A tryptophan in a loop of the target, a DUF4287 domain-containing protein from Actinomycetota, lies among the hydrophobic side chains of a 66-residue, three-helix minibinder. All structures and binding outcomes described here come from prediction, and none has been measured.

Target sequence: MGYWHSVMKDIADLKYPQQIAYLKEEHGFSQEHANALVMYSRGSKSSKRFSTFDSFLAKHDVVKQKTVKKIFKSIQSKYPKLELVIAWNQPMLKLDKDYIFGVSIARNHILIAPFNSEVIKSMEKDLHGFKVNKKTIQVPVDWKVDEKLLHKMIRLNLKNLRD

Starting binder: SERERRQFEEMLGFPADRIADMTDVDELVDFLAGIPPDVFPQFGGEFLRFANRMIAEVAERERRLQ

Backbone model:
Amino acid sequence: MGYWHSVMKDIADLKYPQQIAYLKEEHGFSQEHANALVMYSRGSKSSKRFSTFDSFLAKHDVVKQKTVKKIFKSIQSKYPKLELVIAWNQPMLKLDKDYIFGVSIARNHILIAPFNSEVIKSMEKDLHGFKVNKKTIQVPVDWKVDEKLLHKMIRLNLKNLRD
Amino acid sequence: SERERRQFEEMLGFPADRIADMTDVDELVDFLAGIPPDVFPQFGGEFLRFANRMIAEVAERERRLQ
């Protein structure tokens, strides 16, 4: 337990700019040190008591919940050895120590990620019709989940792990 | 190792792509605070530099909208 844990609890209700200003003005932090402390504080177990798949989904509207549930059900039905975990405060699928798949819910879209740029490159033709970022793909919040697309993504990712 | 380096770079792409249309710096800081500890223990300094750049970018974007 540290003095800084107590300080951050006292200002936990402030927004980021006010937290930074407080640390810089009252305690002489640099911007970078203040950022590190704020991130560390927000990532502590005491501030994330409901970090589960259900608690993640509960933060979002029912349309997004339905789509994300269907995405994970589709993948886990075919690949039951993949473990659902929370990382980046987002739901992910892991095989041993390797992150295989993940999603993040934005305001107007859902990002899906295989955590493998070579898989995205291999699926270039399959991904026409989606906005493809460097490491993620955008799907609509009410996407009619394409299970064949997801299964191919996972299959290629798992094949690449063997190599 | 090269494999560990590659995994680190692939994992950082997720927050990098996620912030493309973020305009809420508190949302970003909450996202970054969720770093998977089992992926990044040996790259902590690189992650912090990455995080500082992303925070600056989103904070500037948020300021422009006000």
């Amino acid at each position: 337990m540290g003095y800084w844990h107590s300080v951050m609890k006292d200002i936990a209700d402030l927004k980021y700019p006010q937290q930074i200003a407080y640390l810089k003005e009252e305690h002489g932090f640099s911007q970078e040190h203040a950022n590190a402390l704020v991130m560390y504080s927000r990532g502590s177990k005491s501030s994330k008591r409901f970090s589960t798949f259900d608690s993640f989904l509960a933060k979002h509207d029912v349309v997004k919940q339905k789509t994300v549930k269907k995405i994970f059900k589709s993948i886990q039905s075919k690949y039951p050895k993949l473990e659902l975990v929370i990382a980046w405060n987002q739901p992910m699928l892991k095989l041993d120590k390797d992150y295989i798949f993940g999603v993040s819910i934005a305001r107007n879209h859902i990002l899906i990620a295989p955590f493998n740029s070579e898989v995205i490159k291999s699926m270039e033709k399959d991904l026409h019709g989606f906005k493809v970022n460097k490491k993620t793909i955008q799907v609509p919040v009410d996407w009619k989940v394409d299970e064949k697309l997801l299964h191919k993504m996972i299959r290629l990712n798992l094949k690449n792990l063997r190599d | 190792s090269e494999r560990e380096r590659r995994q680190f770079e692939e994992m950082l792409g997720f927050p990098a792509d996620r912030i493309a249309d973020m305009t809420d710096v508190d949302e970003l800081v909450d996202f970054l605070a969720g770093i998977p500890p089992d992926v990044f223990p040996q790259f902590g300094g690189e992650f912090l530099r990455f995080a500082n750049r992303m925070i600056a970018e989103v904070a500037e974007r948020e300021r422009r909208l006000q």

This tryptophan is W88. The binder's first helix runs past it and across the target's strands, near Y99, S104 and F115. The second and third helices meet a helical patch of the target that includes Y16, M39 and R42.

Step 1 introduces E10A and D26E, and the variant is predicted to be a stronger binder than the starting design. In the first helix, A10 still touches target F115 but gives up the glutamate's hydrogen bonds to S117 and its salt bridge to K135. In the second, the longer E26 keeps the salt bridge to target R42 and the hydrogen bond to the Y16 backbone. Binder Q7 and F8 also gain contacts, though the source of the improvement is unclear. Both replacements are carried forward.

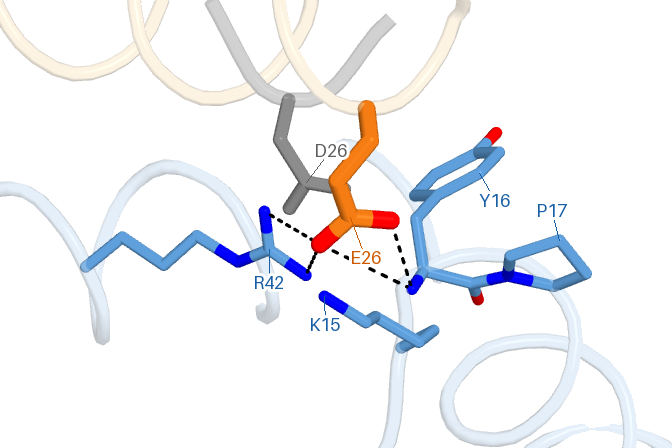
D26E beside target K15, Y16 and R42, with the old side chain gray, the new one orange and target residues blue. These views use one predicted model apiece and draw its polar contacts as dashes; the discussion ignores those that don't recur across predictions.

Should F14Y and L48F be adopted in step 2, the target is expected to be held more weakly. Binder position 14 rests on the target's strands, where tyrosine loses contact with G102, V103 and T136 and leans toward W88. Its hydroxyl may need more room than this surface offers. In the third helix, F48 makes fuller contact with target A36 and M39, but the pair is dropped.

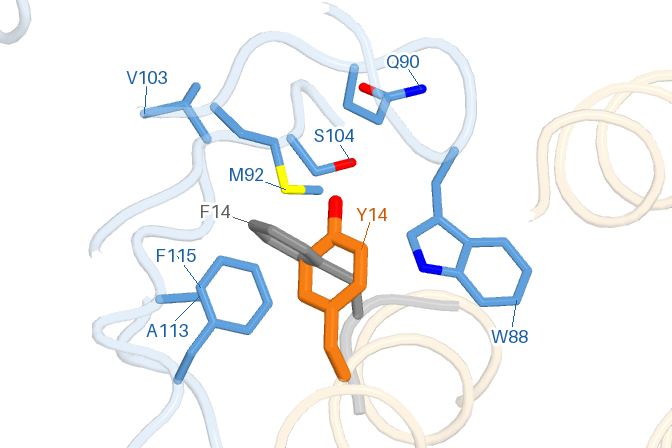
F14Y with target W88, M92, S104 and F115.

For M11L and F14M in step 3, the computed verdict is improved binding. L11 touches the same target residues as the methionine did: W88, M92, Y99 and F115. M14 retains most of the phenylalanine's partners, exchanging M92 for Q90. A flexible chain may follow the strand surface better than a rigid ring, although leucine could also contribute. This becomes the best design so far.

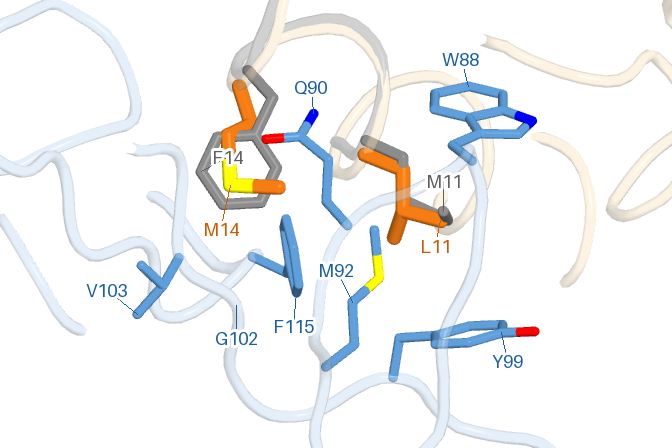
F14M and M11L with target W88, Q90, Y99 and F115.

Step 4, with Q7N and I35F, yields a severely impaired binder in the prediction. Binder Q7 lies against target D98 and Y99 and hydrogen-bonds to the Y99 backbone, whereas the shorter asparagine bonds to D98 and the K97 backbone. F35, in the loop after the second helix, still touches target W88, but neighboring G34 loses its backbone bond to N89. Lost reach and added bulk are both plausible causes, and neither replacement is kept.

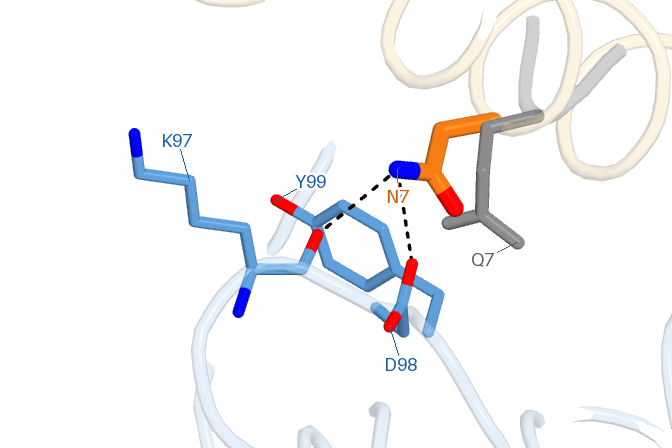
Q7N with target K97, D98 and Y99.

Step 5 pairs A10E with I55F, and modelled binding improves over the best design so far. The restored glutamate regains its hydrogen bonds to target S117 and its salt bridge to K135. In the third helix, F55 keeps the contacts with target Y16 and N35 and extends to M39. Better charge pairing and greater hydrophobic coverage may both help, and both replacements are retained.

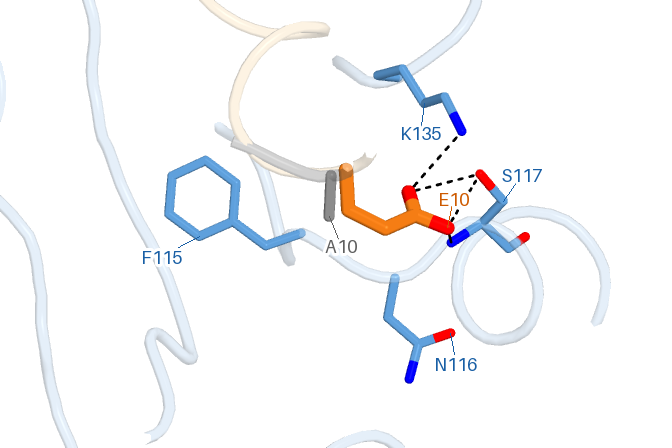
A10E with target F115, N116, S117 and K135.

In step 6, the L11M and L12E variant behaves in the model as a badly compromised binder. M11 keeps the leucine's partners and adds target M92, while E12 places a carboxylate against W88. The binder settles differently, and its E26 loses hold of target K15, Y16 and R42. Since earlier designs accommodated M11, the charge beside the tryptophan is the likelier cause. The pair is discarded.

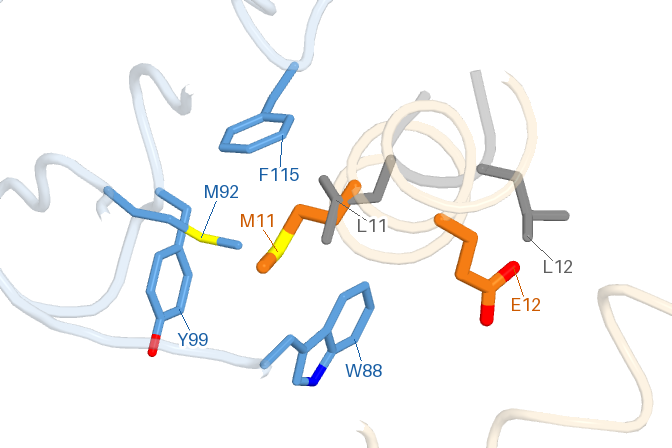
L11M and L12E with target W88, M92, Y99 and F115.

Step 7 tests D21E and F31A, giving a far weaker predicted binder with no reliable placement on the target. Binder D21, in a loop, only grazes target H109, and F31, in the second helix, only grazes Q90 and S104. Such slight contacts do not explain the result, though the phenylalanine may support the binder's own fold. Neither replacement is kept.

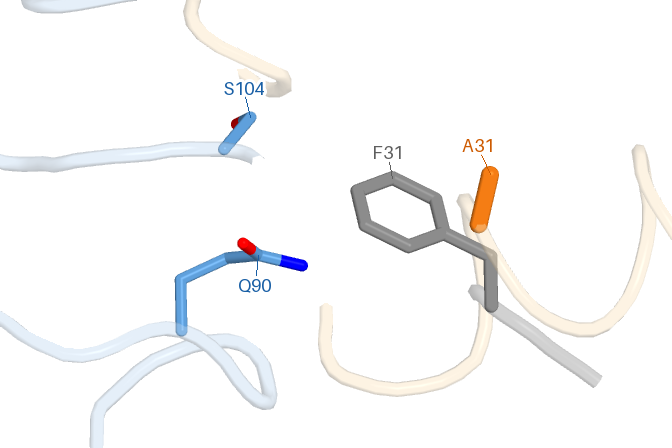
F31A with target Q90 and S104.

With D17K and F47Y in step 8, the predicted hold on the target loosens. Binder D17, in the first helix, hydrogen-bonds to T136 and to the backbone of the target's K135–T136 loop. Lysine forfeits these bonds and brings a positive charge near target K131, which probably suits this lysine-rich region poorly. Y47, in the third helix, still touches target W88. The best design so far stands.

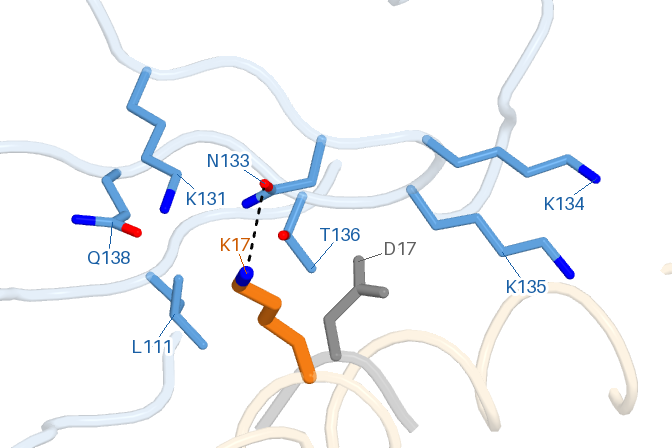
D17K with target L111, K131, N133, K135 and T136.

The computed verdict on F31H and F55S in step 9 is much worse binding, and the model cannot place the variant with confidence. Serine is too small to cover target Y16, N35 and M39 as F55 does. Histidine makes binder position 31 more polar, which may again disturb the fold. The effects cannot be separated, and both replacements are dropped.

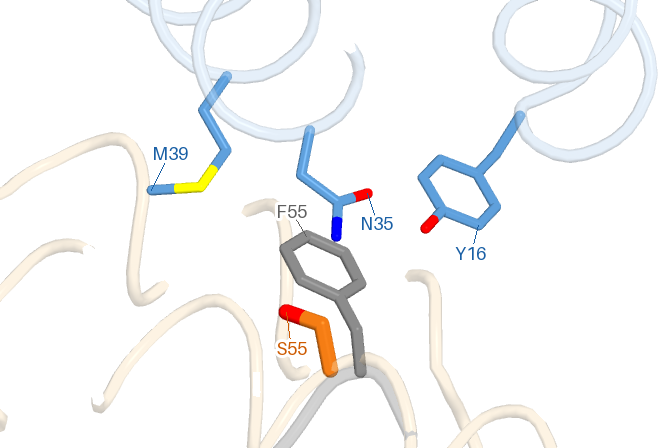
F55S, laid onto the earlier design's pose, with target Y16, N35 and M39.

Step 10 combines R18K with D30S and produces a greatly impaired binder in the prediction. At the end of the first helix, K18 preserves the hydrogen bond to the target's I105 backbone but loses the arginine's contacts with A106 and L111. In the second helix, S30 abandons the salt bridges to target R42 and K48. The broad guanidinium group and the negative charge may both matter, and the original residues stay.

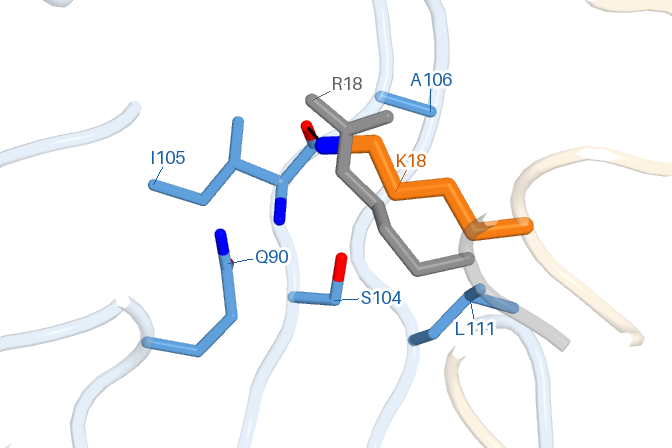
R18K with target S104, I105, A106 and L111.

F8V and D30E, in step 11, weaken modelled binding relative to the best design so far. E30 maintains both salt bridges, to target R42 and K48. V8, in the first helix, no longer reaches target W88, and adjacent Q7 loses its bond to the Y99 backbone. The smaller side chain at position 8 is therefore the more likely cause. The pair is not adopted.

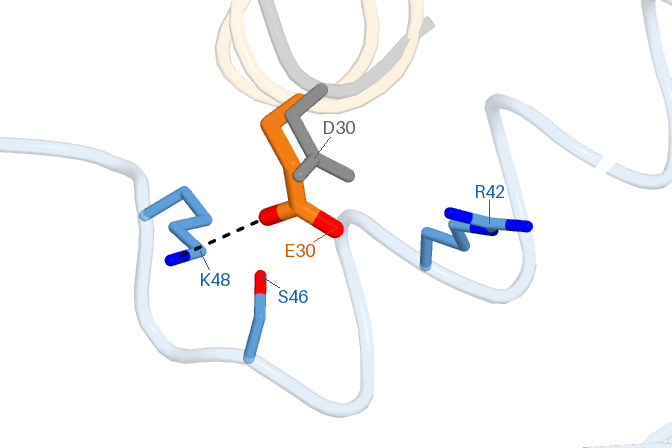
D30E with target R42, S46 and K48.

In step 12, the E26Q and V29Y variant is predicted to bind about as well as the best design so far. Q26 keeps the hydrogen bond to the target's Y16 backbone but cannot form the salt bridge to R42. Nearby Y29 trades target R42 for V38 and M39, and binder D30 loses its salt bridges. The added hydrophobic contact may offset the lost charge pairs. Neither replacement is carried forward.

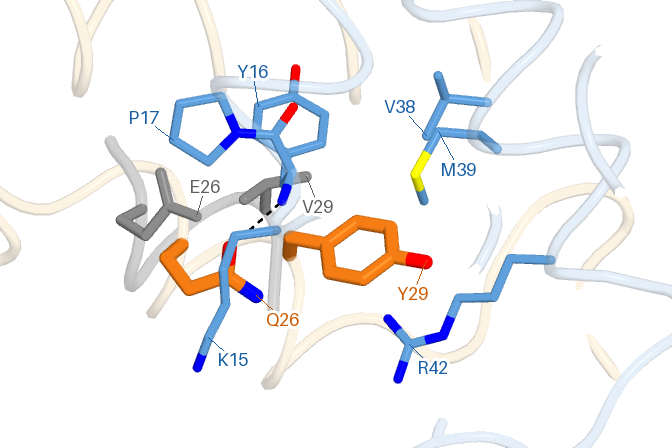
V29Y and E26Q with target Y16, V38, M39 and R42.

Step 13 introduces R18Y and L32N, and the variant is a far weaker binder in the model, which finds no dependable arrangement for it. A rigid tyrosine may be unable to reproduce the arginine's reach to the target's I105 backbone. Asparagine puts a polar group in the second helix where leucine lay against target M39. Either could be responsible, and both are discarded.

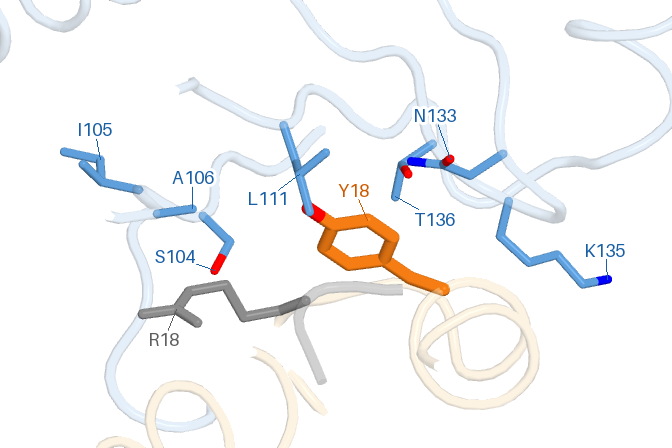
R18Y, laid onto the earlier design's pose, with target I105, A106 and L111.

Should R3I and P36D be adopted in step 14, the target is expected to be held about equally tightly. I3, near the binder's N terminus, loses the salt bridge to target D98. In the binder's loop, D36 only brushes target R49 and W88, which proline contacted more fully. These contacts appear to contribute little, and the best design so far is unchanged.

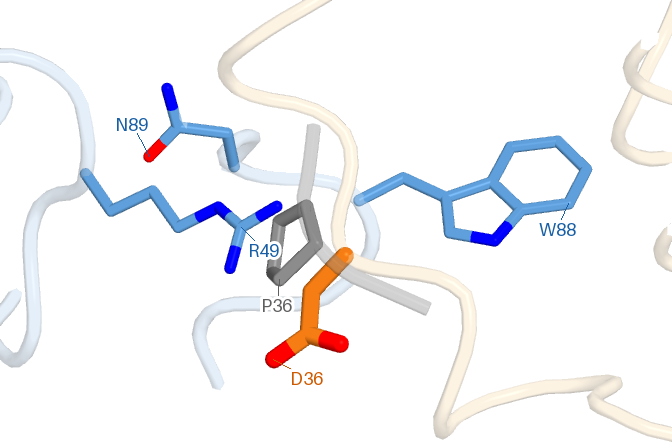
P36D with target R49, W88 and N89.

For P36Y and V39Y in step 15, the computed verdict is worse binding. Y36 leaves target R49 and W88 for M39 and Y40. Binder Y39 hydrogen-bonds to target W88 but loses the valine's contacts with A87 and Y99. Two large rings may fit poorly in this binder loop, and they are not kept.

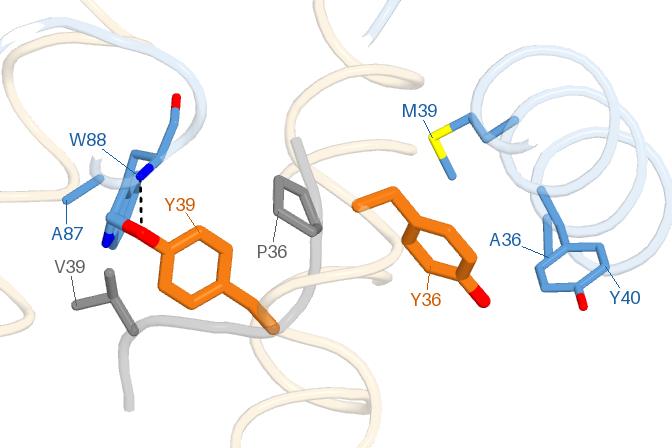
P36Y and V39Y, with the old binder laid onto the new pose, beside target M39, Y40, A87 and W88.

Step 16, with R18Y and N52F, gives a severely impaired binder in the prediction, and its position on the target is uncertain. Phenylalanine cannot make the hydrogen bond from the binder's third helix to target N35. R18Y has now appeared in both this variant and the similarly affected one of step 13, which implicates it without isolating it. The pair is dropped.

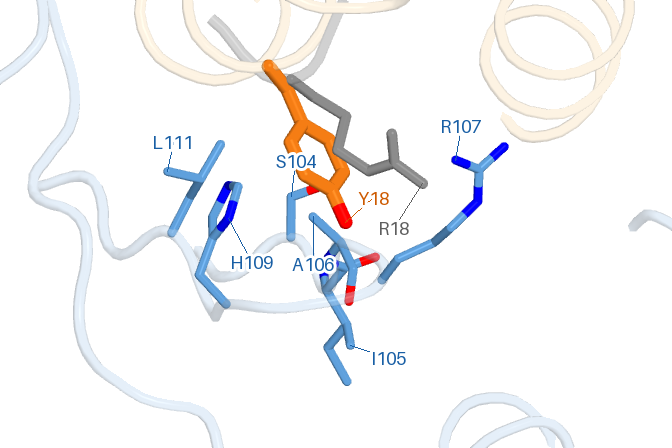
R18Y, laid onto the earlier design's pose, with target I105, A106, R107 and L111.

Step 17 pairs E26K with N52F, and modelled binding weakens. K26 makes no lasting contact, perhaps because target K15 and R42 repel it. F52 leaves target E32 and N35 for L37, and the binder moves, drawing its V25 and V29 away from target Y16. The milder loss here adds to the suspicion of R18Y in step 16. Neither replacement is retained.

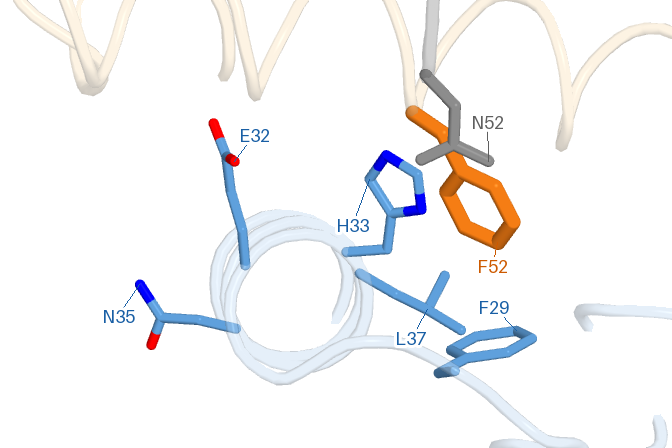
N52F with target E32, N35 and L37.

In step 18, the E10A and F47H variant behaves in the model as a heavily compromised binder. A10 again gives up the bonds to target S117 and K135, while H47 sets a smaller, more polar ring against W88. Because alanine was tolerated in step 1, histidine is the likelier cause, although the lost glutamate may add to the cost. Both are discarded.

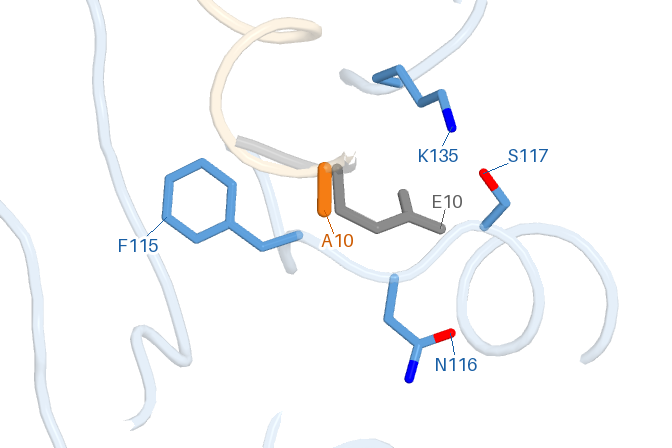
E10A with target F115, N116, S117 and K135.

The best design overall is that of step 5, which differs from the start by M11L, F14M, D26E and I55F. It is predicted to bind far better than the starting design, with a confidently modelled interface.

Final binder: SERERRQFEELLGMPADRIADMTDVEELVDFLAGIPPDVFPQFGGEFLRFANRMFAEVAERERRLQ

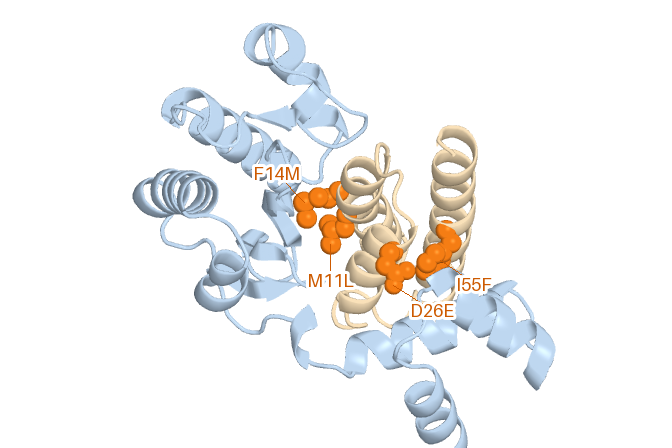
The final complex, with the target pale blue, the binder pale orange and side chains that differ from the start as orange spheres.

Because replacements came in pairs, preferences at single positions remain inferences. The predictions favor a hydrophobic enclosure for target W88, formed by binder F8, L11, L12, I35, V39 and F47. Against the target's strands they favor a flexible methionine at binder position 14, and against target Y16 and M39 a large hydrophobic group at position 55, with L32 nearby. F31 is worth preserving despite its slight contact.

Around this center, the predictions favor acidic binder residues facing basic parts of the target: E10 and D17 at the K135 loop, and E26 and D30 at R42, though the latter charge pairs were dispensable in the E26Q and V29Y variant. Binder Q7, R18 and N52 supply hydrogen bonds to the target's Y99 backbone, I105 backbone and N35, respectively. Positions 3 and 36 appear more tolerant. The predictions disfavor a charged or polar group at binder position 12 or 47, a small side chain at 8, 31 or 55, lysine at 17 or 26, replacement of R18, and added bulk in the loop beside target W88.